# Editing a nanobody against a Sulfurimonas DUF167 protein

Target, a DUF167 domain-containing protein from Sulfurimonas sp.: MKAKNLKHLFYEWQGDILVLNILGTPAAKRDVVGKVKGNQLKVSVKAQPVAGRATDYMVAFLAKEFGIKISDFEVVYGRESIHKQLRIKAPKKLPKEIKYE

Starting nanobody, numbered sequentially rather than by an antibody scheme: QVQLQESGGGLVQAGGSLRLSCTTSGLISRILIVSWFRQAPGEEREFVGAIIIEVEYTDYADSVKGRFTISRDNAKNTFYLQMNSLKTEDTAVYYCAAGFNLARIIGGRPNYWGQGTQVTVSS

Predicted structure:
């Protein structure tokens, strides 16, 4: 099954893996998990967008927010783009907009 | 271009505590991650824990979680490993390490290593 209600949500569960679409804002004043915009969750980070540094920083920030290890993240695409997709293994904390399945 | 120097190792009895320091110098503004590794005689070097600078995210090996804590002194670019409830199996040479990206730290290949400091826990 290639798509599950394509583009209805900014996330999808694949077993205990959370697949999450991100709209990133590097070089921001604060690290923040923002609002949902369309099919993406806005995430701002202070790190500069140089050679994947902002993405590495964002993974660390989200690991803290989701209560898991940085090794539980995979950047599926968008390492050097503001449009990113992450695979997140068994997150312990979630934004309230995300439902467990 | 980044130098790391560990200090604070020594002999301590089981159940005791010890604090290691890692002083960083050189081109330290580009360091994203500081981590600690350890190596016991005849063993492979193993990950102990890491801190992601500015996010203040920390992660620890299961064997030390709840007993060891990594912290930072921003004023002096010094990182600490506080080791509590020490066990004889914590005996090892402890290394401070630094990296510019997550892949190198996760892969056990930091960009820079310190010289190591010996910690010996006696029963």
């Amino acid at each position: 099954m290639k798509a599950k209600n394509l583009k209805h949500l900014f996330y999808e569960w694949q077993g205990d893996i959370l697949v999450l679409n991100i709209l990133g804002t590097p070089a921001a004043k604060r690290d923040v998990v923002g609002k949902v915009k369309g099919n993406q969750l806005k995430v701002s980070v202070k790190a500069q967008p140089v050679a994947g540094r902002a993405t590495d920083y964002m993974v660390a920030f989200l690991a803290k927010e989701f209560g898991i290890k940085i090794s539980d993240f995979e950047v599926v695409y968008g390492r050097e783009s503001i449009h990113k997709q992450l695979r997140i293994k068994a997150p312990k904390k979630l934004p309230k907009e995300i439902k467990y399945e | 271009q980044v130098q790391l120097q560990e200090s604070g190792g020594g002999l301590v009895q089981a159940g005791g505590s010890l604090r290691l320091s890692c002083t960083t110098s050189g081109l330290i503004s580009r360091i994203l991650i500081v981590s600690w590794f350890r190596q016991a005689p005849g063993e492979e070097r193993e990950f102990v824990g890491a801190i992601i600078i500015e996010v203040e995210y920390t992660d620890y090996a299961d064997s030390v979680k709840g007993r060891f804590t990594i912290s930072r002194d921003n004023a002096k670019n010094t990182f600490y490993l506080q080791m509590n409830s020490l066990k004889t199996e914590d005996t090892a040479v402890y290394y401070c390490a630094a990296g510019f990206n997550l892949a190198r730290i996760i892969g056990g290949r930091p960009n820079y290593w310190g010289q190591g400091t010996q910690v010996t826990v006696s029963s």

All structures and binding changes described here were computed, not measured.

1. The first variant combined p.Glu54Tyr/p.Tyr57Arg/p.Asp59Thr/p.Leu102Ile, three edits in the binder's CDR2 and one in CDR3. The starting design had no reliable pose from which to read contacts. Given these edits, the binder was predicted to bind worse. Its placement remained uncertain, and no single edit could be blamed.

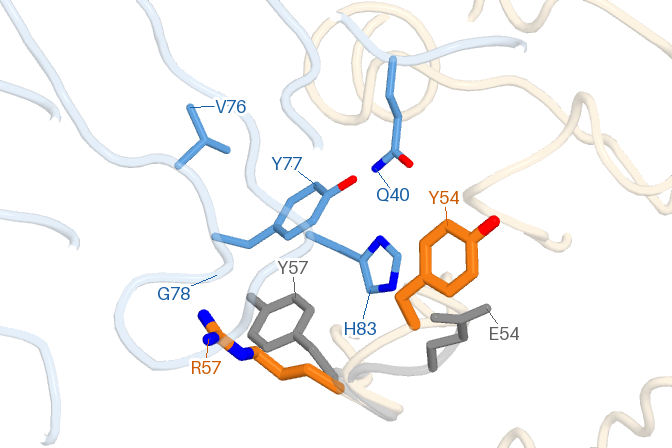
The p.Glu54Tyr/p.Tyr57Arg edits, with the old binder overlaid on the new pose: old side chains gray, new ones orange, and target residues, including Val76, Tyr77 and His83, blue. Each close-up shows one of several predicted models, with close polar atoms joined by dashes; some don't hold up in repeat predictions, and the text doesn't count them.

2. The edit p.Ile106Phe put an aromatic ring in CDR3 of the still unplaced starting design. Predicted binding improved greatly. A credible complex emerged, with Phe106 against target Ile70, suggesting that the broader hydrophobic side chain helped anchor the loop. This variant became the parent.

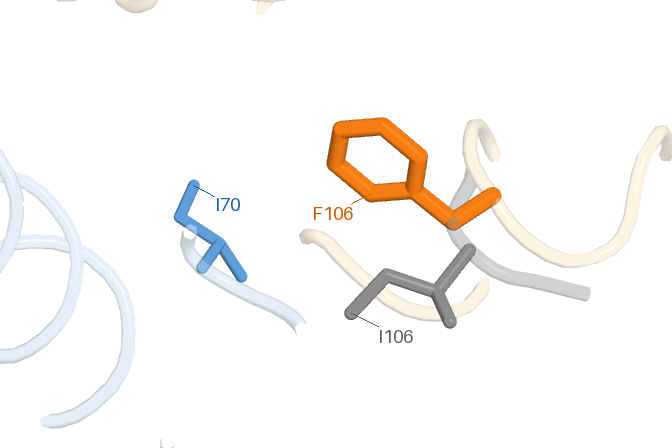
The p.Ile106Phe edit beside target Ile70.

3. The edit p.Tyr57Val shortened a CDR2 residue that lay against target Ala63, Lys64, Lys69 and Ile70 and hydrogen-bonded to the Ile70 backbone. Predicted binding went down. Val57 reached only target Ala60 and Lys64. Binder Asp59 took over contact with Ile70 but lost its salt bridge to Lys69, while binder Leu32 and Val55 also lost interactions. Valine apparently could not replace the ring and hydroxyl in this setting.

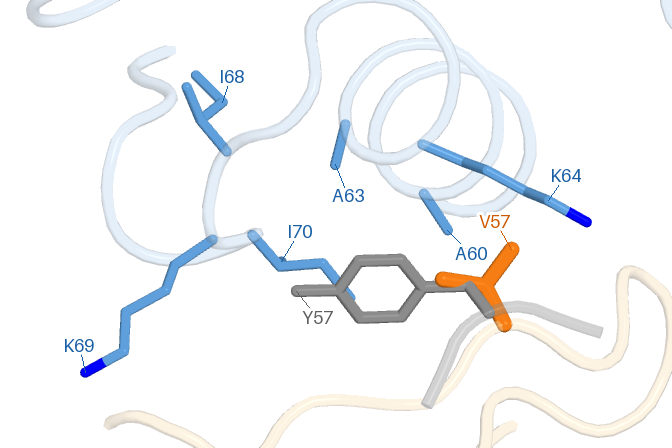
The p.Tyr57Val edit among target Ala60, Ala63, Lys64, Lys69 and Ile70.

4. In CDR1, p.Arg30Ser replaced a residue whose backbone hydrogen-bonded to target Arg53. Predicted affinity was essentially unchanged, and the parent was retained. Serine kept the bond, and binder Ser29 added another to Arg53. Because the interaction used the main chain, the long charged side chain was probably dispensable.

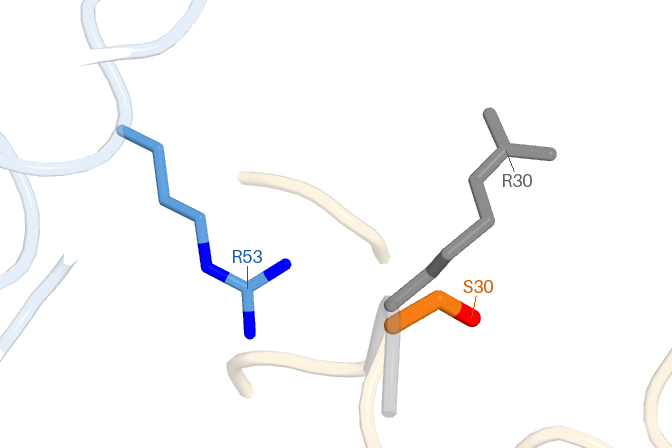
The p.Arg30Ser edit beside target Arg53.

5. The edit p.Tyr57Trp enlarged the binder's ring next to target Ala63, Lys64, Lys69 and Ile70, removing the hydroxyl. The prediction was for much weaker binding than the parent's. No dependable pose remained. Aromatic character alone was evidently insufficient, perhaps because the indole could not match tyrosine's fit and hydrogen bonding.

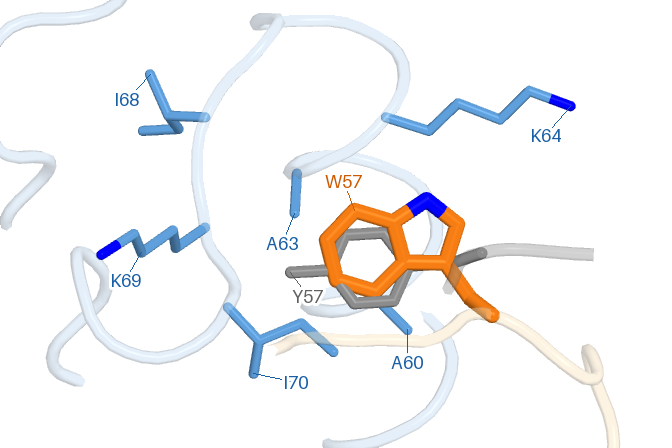
The p.Tyr57Trp edit with target Ala63, Lys64, Lys69 and Ile70.

6. In CDR3, p.Leu102Glu replaced a leucine that touched target Asp56, Val59 and Ile70 and made a backbone hydrogen bond to Asp56. This variant was expected to bind far less avidly than the parent. It could not be placed with confidence. A carboxylate would plausibly suffer both from burial against hydrophobic residues and from repulsion by Asp56.

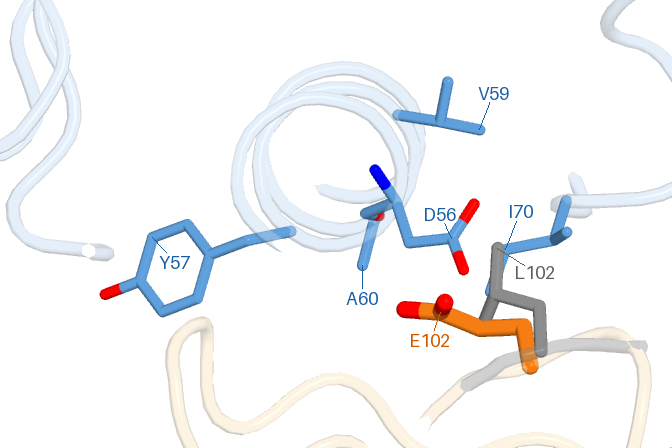
The p.Leu102Glu variant overlaid on the parent's pose near target Asp56, Val59 and Ile70.

7. The edit p.Tyr57Gln exchanged the binder's ring, which rested on target Ala63, Lys64, Lys69 and Ile70, for a flexible amide. With glutamine there, the binder was predicted to bind much worse. Its pose became uncertain. Glutamine can form hydrogen bonds, but probably offered too little nonpolar surface.

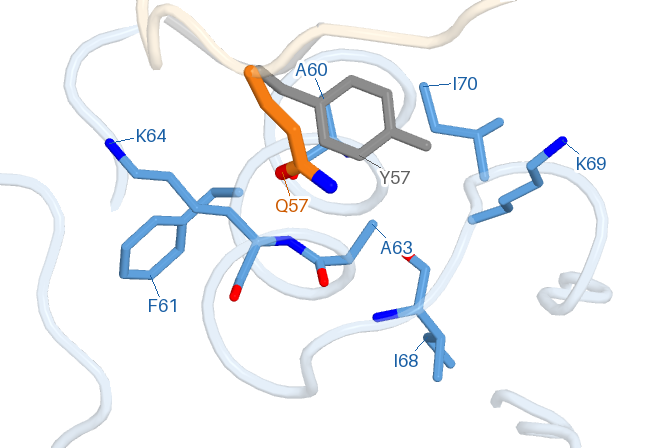
The p.Tyr57Gln variant overlaid on the parent's pose near target Ala63, Lys64, Lys69 and Ile70.

8. The next variant carried p.Leu32Phe/p.Val55Leu/p.Tyr57Val/p.Gly99Ala. In the parent, CDR1 Leu32 touched target Tyr57, while CDR2 Val55 touched target Tyr57, Ala60 and Phe61 and made a backbone hydrogen bond to Lys64. Binder Tyr57 spanned Ala63, Lys64, Lys69 and Ile70, and Gly99 in CDR3 had no persistent contact. Predicted binding improved, making this the new parent.

Phe32 now covered target Arg53, Asp56 and Tyr57. Leu55 kept the nonpolar contacts without the hydrogen bond, Val57 touched only Lys64, and Ala99 still made no lasting contact. Binder Glu54 gained a salt bridge to Arg53, and Asp59 traded its Lys69 salt bridge for contact and a hydrogen bond with Ile70. The bond from binder Arg30 disappeared. Since p.Tyr57Val alone had been unfavorable, its companions presumably compensated, though this variant could not apportion the credit.

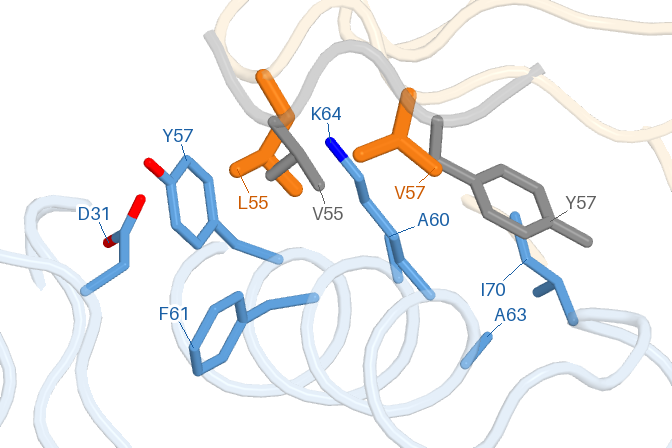
The p.Val55Leu/p.Tyr57Val edits near target Tyr57, Ala60, Phe61, Lys64 and Ile70.

9. In CDR2, p.Asp59Ile replaced the aspartate that touched target Lys69 and Ile70 and hydrogen-bonded to the Ile70 backbone. Predicted binding fell sharply. No reliable pose survived. Isoleucine's side chain cannot accept a hydrogen bond, so the target's backbone probably lost a needed polar partner.

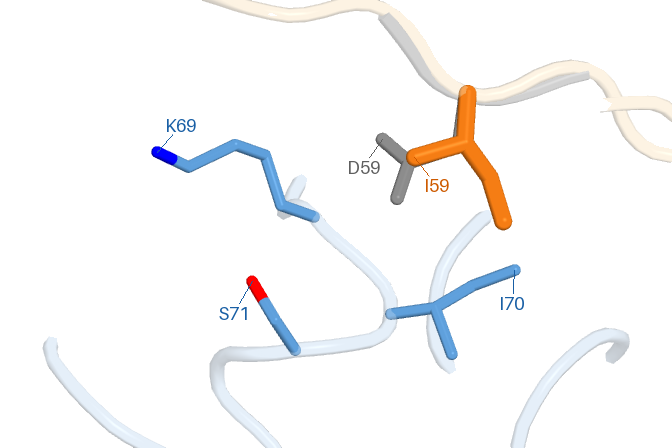
The p.Asp59Ile variant overlaid on the parent's pose near target Lys69, Ile70 and Ser71.

10. The edit p.Ile31Trp enlarged a CDR1 residue whose contact was a backbone hydrogen bond to target Arg53. Modelled affinity was greatly reduced. The complex became uncertain, which a main-chain contact alone did not explain. The indole may have crowded the interface or distorted the loop.

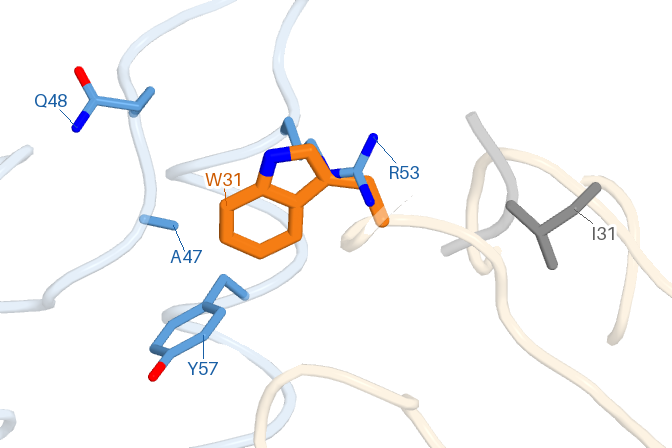
The p.Ile31Trp variant overlaid on the parent's pose near target Ala47, Gln48, Arg53 and Tyr57.

11. The reversion p.Phe32Leu removed the CDR1 ring lying against target Arg53, Asp56 and Tyr57. The prediction was for weakened binding relative to the parent. Leucine reached Arg53 and Asp56 but lost target Tyr57. This isolated a contribution from Phe32, probably its ability to span the patch and meet the target's aromatic ring.

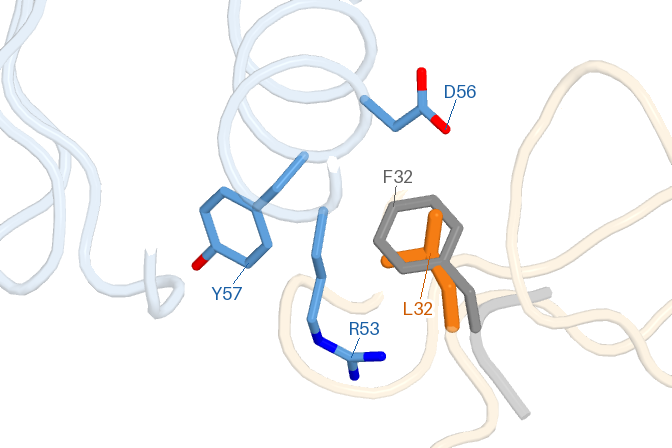
The p.Phe32Leu edit beside target Arg53, Asp56 and Tyr57.

12. The edit p.Phe106Asp replaced the CDR3 ring resting on target Ile70 and Ser71. This variant was expected to bind far less avidly than the parent. It lacked a credible pose. A small charged group would cover Ile70 poorly, consistent with the earlier advantage of phenylalanine over isoleucine.

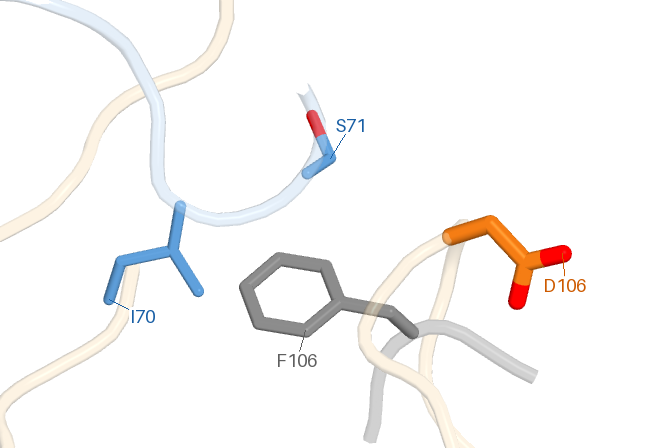
The p.Phe106Asp variant overlaid on the parent's pose near target Ile70 and Ser71.

13. Also in CDR3, p.Asn101Ser shortened a residue that only grazed target Asp56. Given serine, the binder was predicted to bind about as well, and the parent stayed. The contact remained marginal, suggesting that either small polar residue could serve at this edge of the interface.

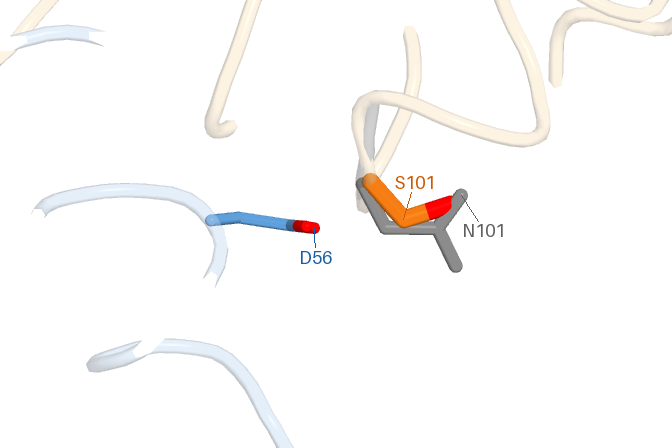
The p.Asn101Ser edit beside target Asp56.

14. In CDR2, p.Ile52Met replaced a branched residue touching target Ala60 and Ile70 with a longer, flexible one. Predicted binding suffered. Methionine kept Ala60 but exchanged Ile70 for target Tyr57. Binder Val57 gained contact with Ile70 and Asp59 formed hydrogen bonds to Ser71, while Ile31 lost its bond to Arg53. The longer chain may have fitted poorly opposite Ala60.

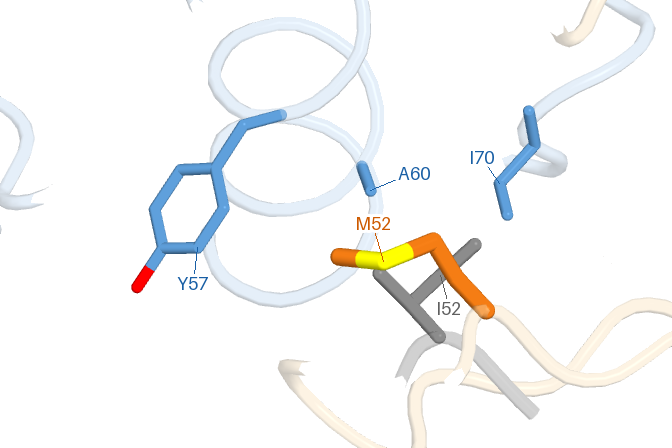
The p.Ile52Met edit among target Tyr57, Ala60 and Ile70.

15. The edit p.Ile52Val trimmed one carbon from the same isoleucine, which touched target Ala60 and Ile70. Predicted binding went up, and this variant became the parent. Val52 touched only Ala60, while binder Val57 reached Ile70 and Asp59 bonded to the Ser71 backbone. Binder Arg30 replaced Ile31 as a backbone partner of Arg53, and the Glu54 salt bridge was lost. Methionine had produced some of the same shifts, so contacts alone did not explain the gain. A compact side chain perhaps let CDR2 settle more comfortably.

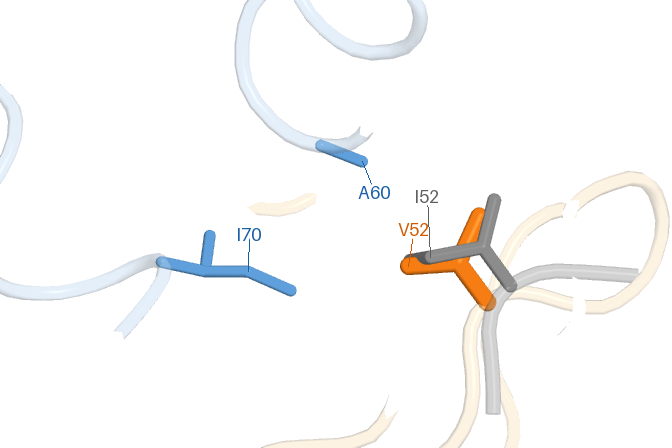
The p.Ile52Val edit near target Ala60 and Ile70.

16. The edit p.Leu102Tyr enlarged the CDR3 residue that touched target Asp56, Val59 and Ile70 and bonded through its backbone to Asp56. Predicted affinity was greatly reduced. Tyrosine kept the same neighbors but lost the hydrogen bond, possibly because its bulk displaced the main chain. Together with the glutamate result, this suggested a site suited to a medium-sized aliphatic residue.

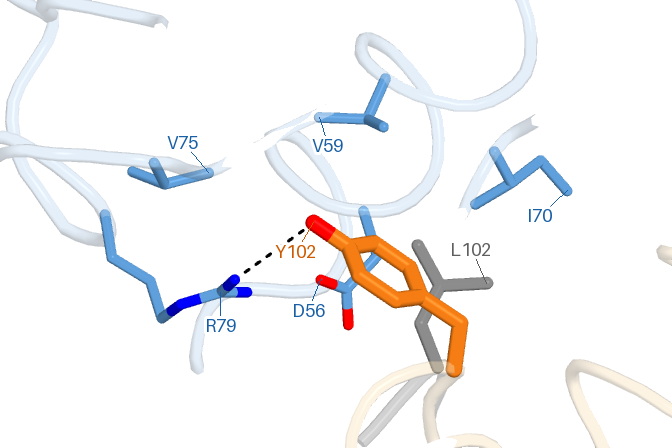
The p.Leu102Tyr edit with target Asp56, Val59, Ile70, Val75 and Arg79.

17. The edit p.Phe32Trp enlarged the CDR1 ring against target Arg53, Asp56 and Tyr57. The prediction was for much weaker binding than the parent's. No trustworthy pose remained. With leucine apparently too small and tryptophan probably too bulky, phenylalanine seemed the best fit of the three.

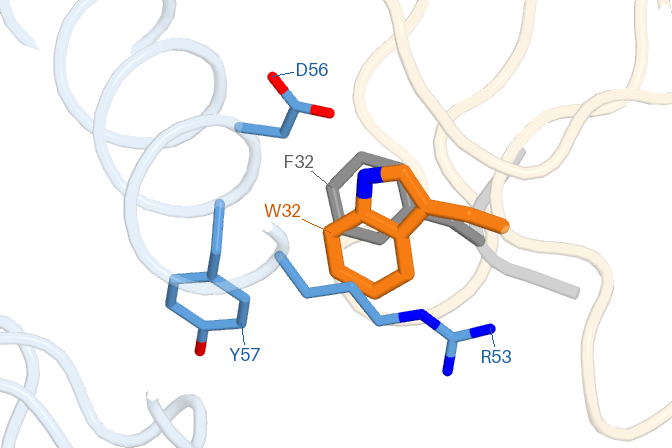
The p.Phe32Trp edit with target Arg53, Asp56 and Tyr57.

The best design was variant 15, carrying p.Leu32Phe/p.Ile52Val/p.Val55Leu/p.Tyr57Val/p.Gly99Ala/p.Ile106Phe. It was predicted to bind far better than the starting design, although confidence in its interface was only moderate.

Final sequence: QVQLQESGGGLVQAGGSLRLSCTTSGLISRIFIVSWFRQAPGEEREFVGAIVIELEVTDYADSVKGRFTISRDNAKNTFYLQMNSLKTEDTAVYYCAAAFNLARIFGGRPNYWGQGTQVTVSS

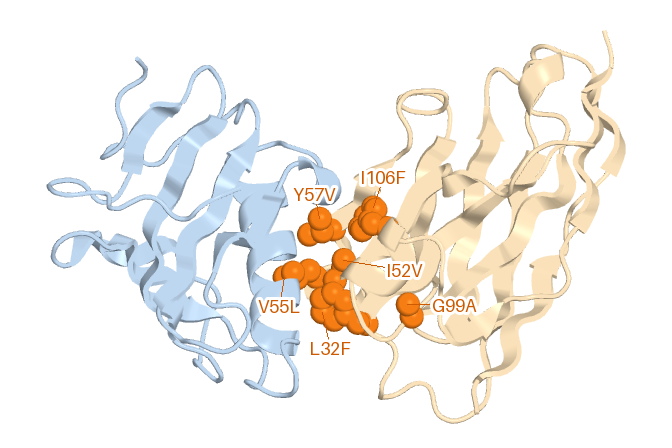
The final complex, with the target pale blue, the binder pale orange and side chains that differ from the start as orange spheres.

The predictions favored a binder that covered the target's largely helical surface from Arg53 to Ser71 with closely fitted nonpolar side chains. Around target Ile70, they favored Phe106 and Leu102, the latter also making a backbone hydrogen bond to Asp56. Phe32 suited the patch formed by target Arg53, Asp56 and Tyr57, and compact Val52 suited Ala60. Leu55 covered target Tyr57, Ala60 and Phe61, though it was never tested alone. Binder position 57 depended on context: tyrosine was preferred to each single replacement, and valine was carried forward only with accompanying edits.

Among polar contacts, the predictions favored keeping binder Asp59 against the backbone of target Ile70 and Ser71. The final model also held a salt bridge from framework Asp62 to target Lys69, which no edit tested. Binder positions 30 and 101 tolerated serine. The changes to avoid in the binder were acidic residues at 102 and 106, isoleucine at 59, glutamine at 57, methionine at 52, and extra bulk from tryptophan at 31, 32 or 57 or tyrosine at 102.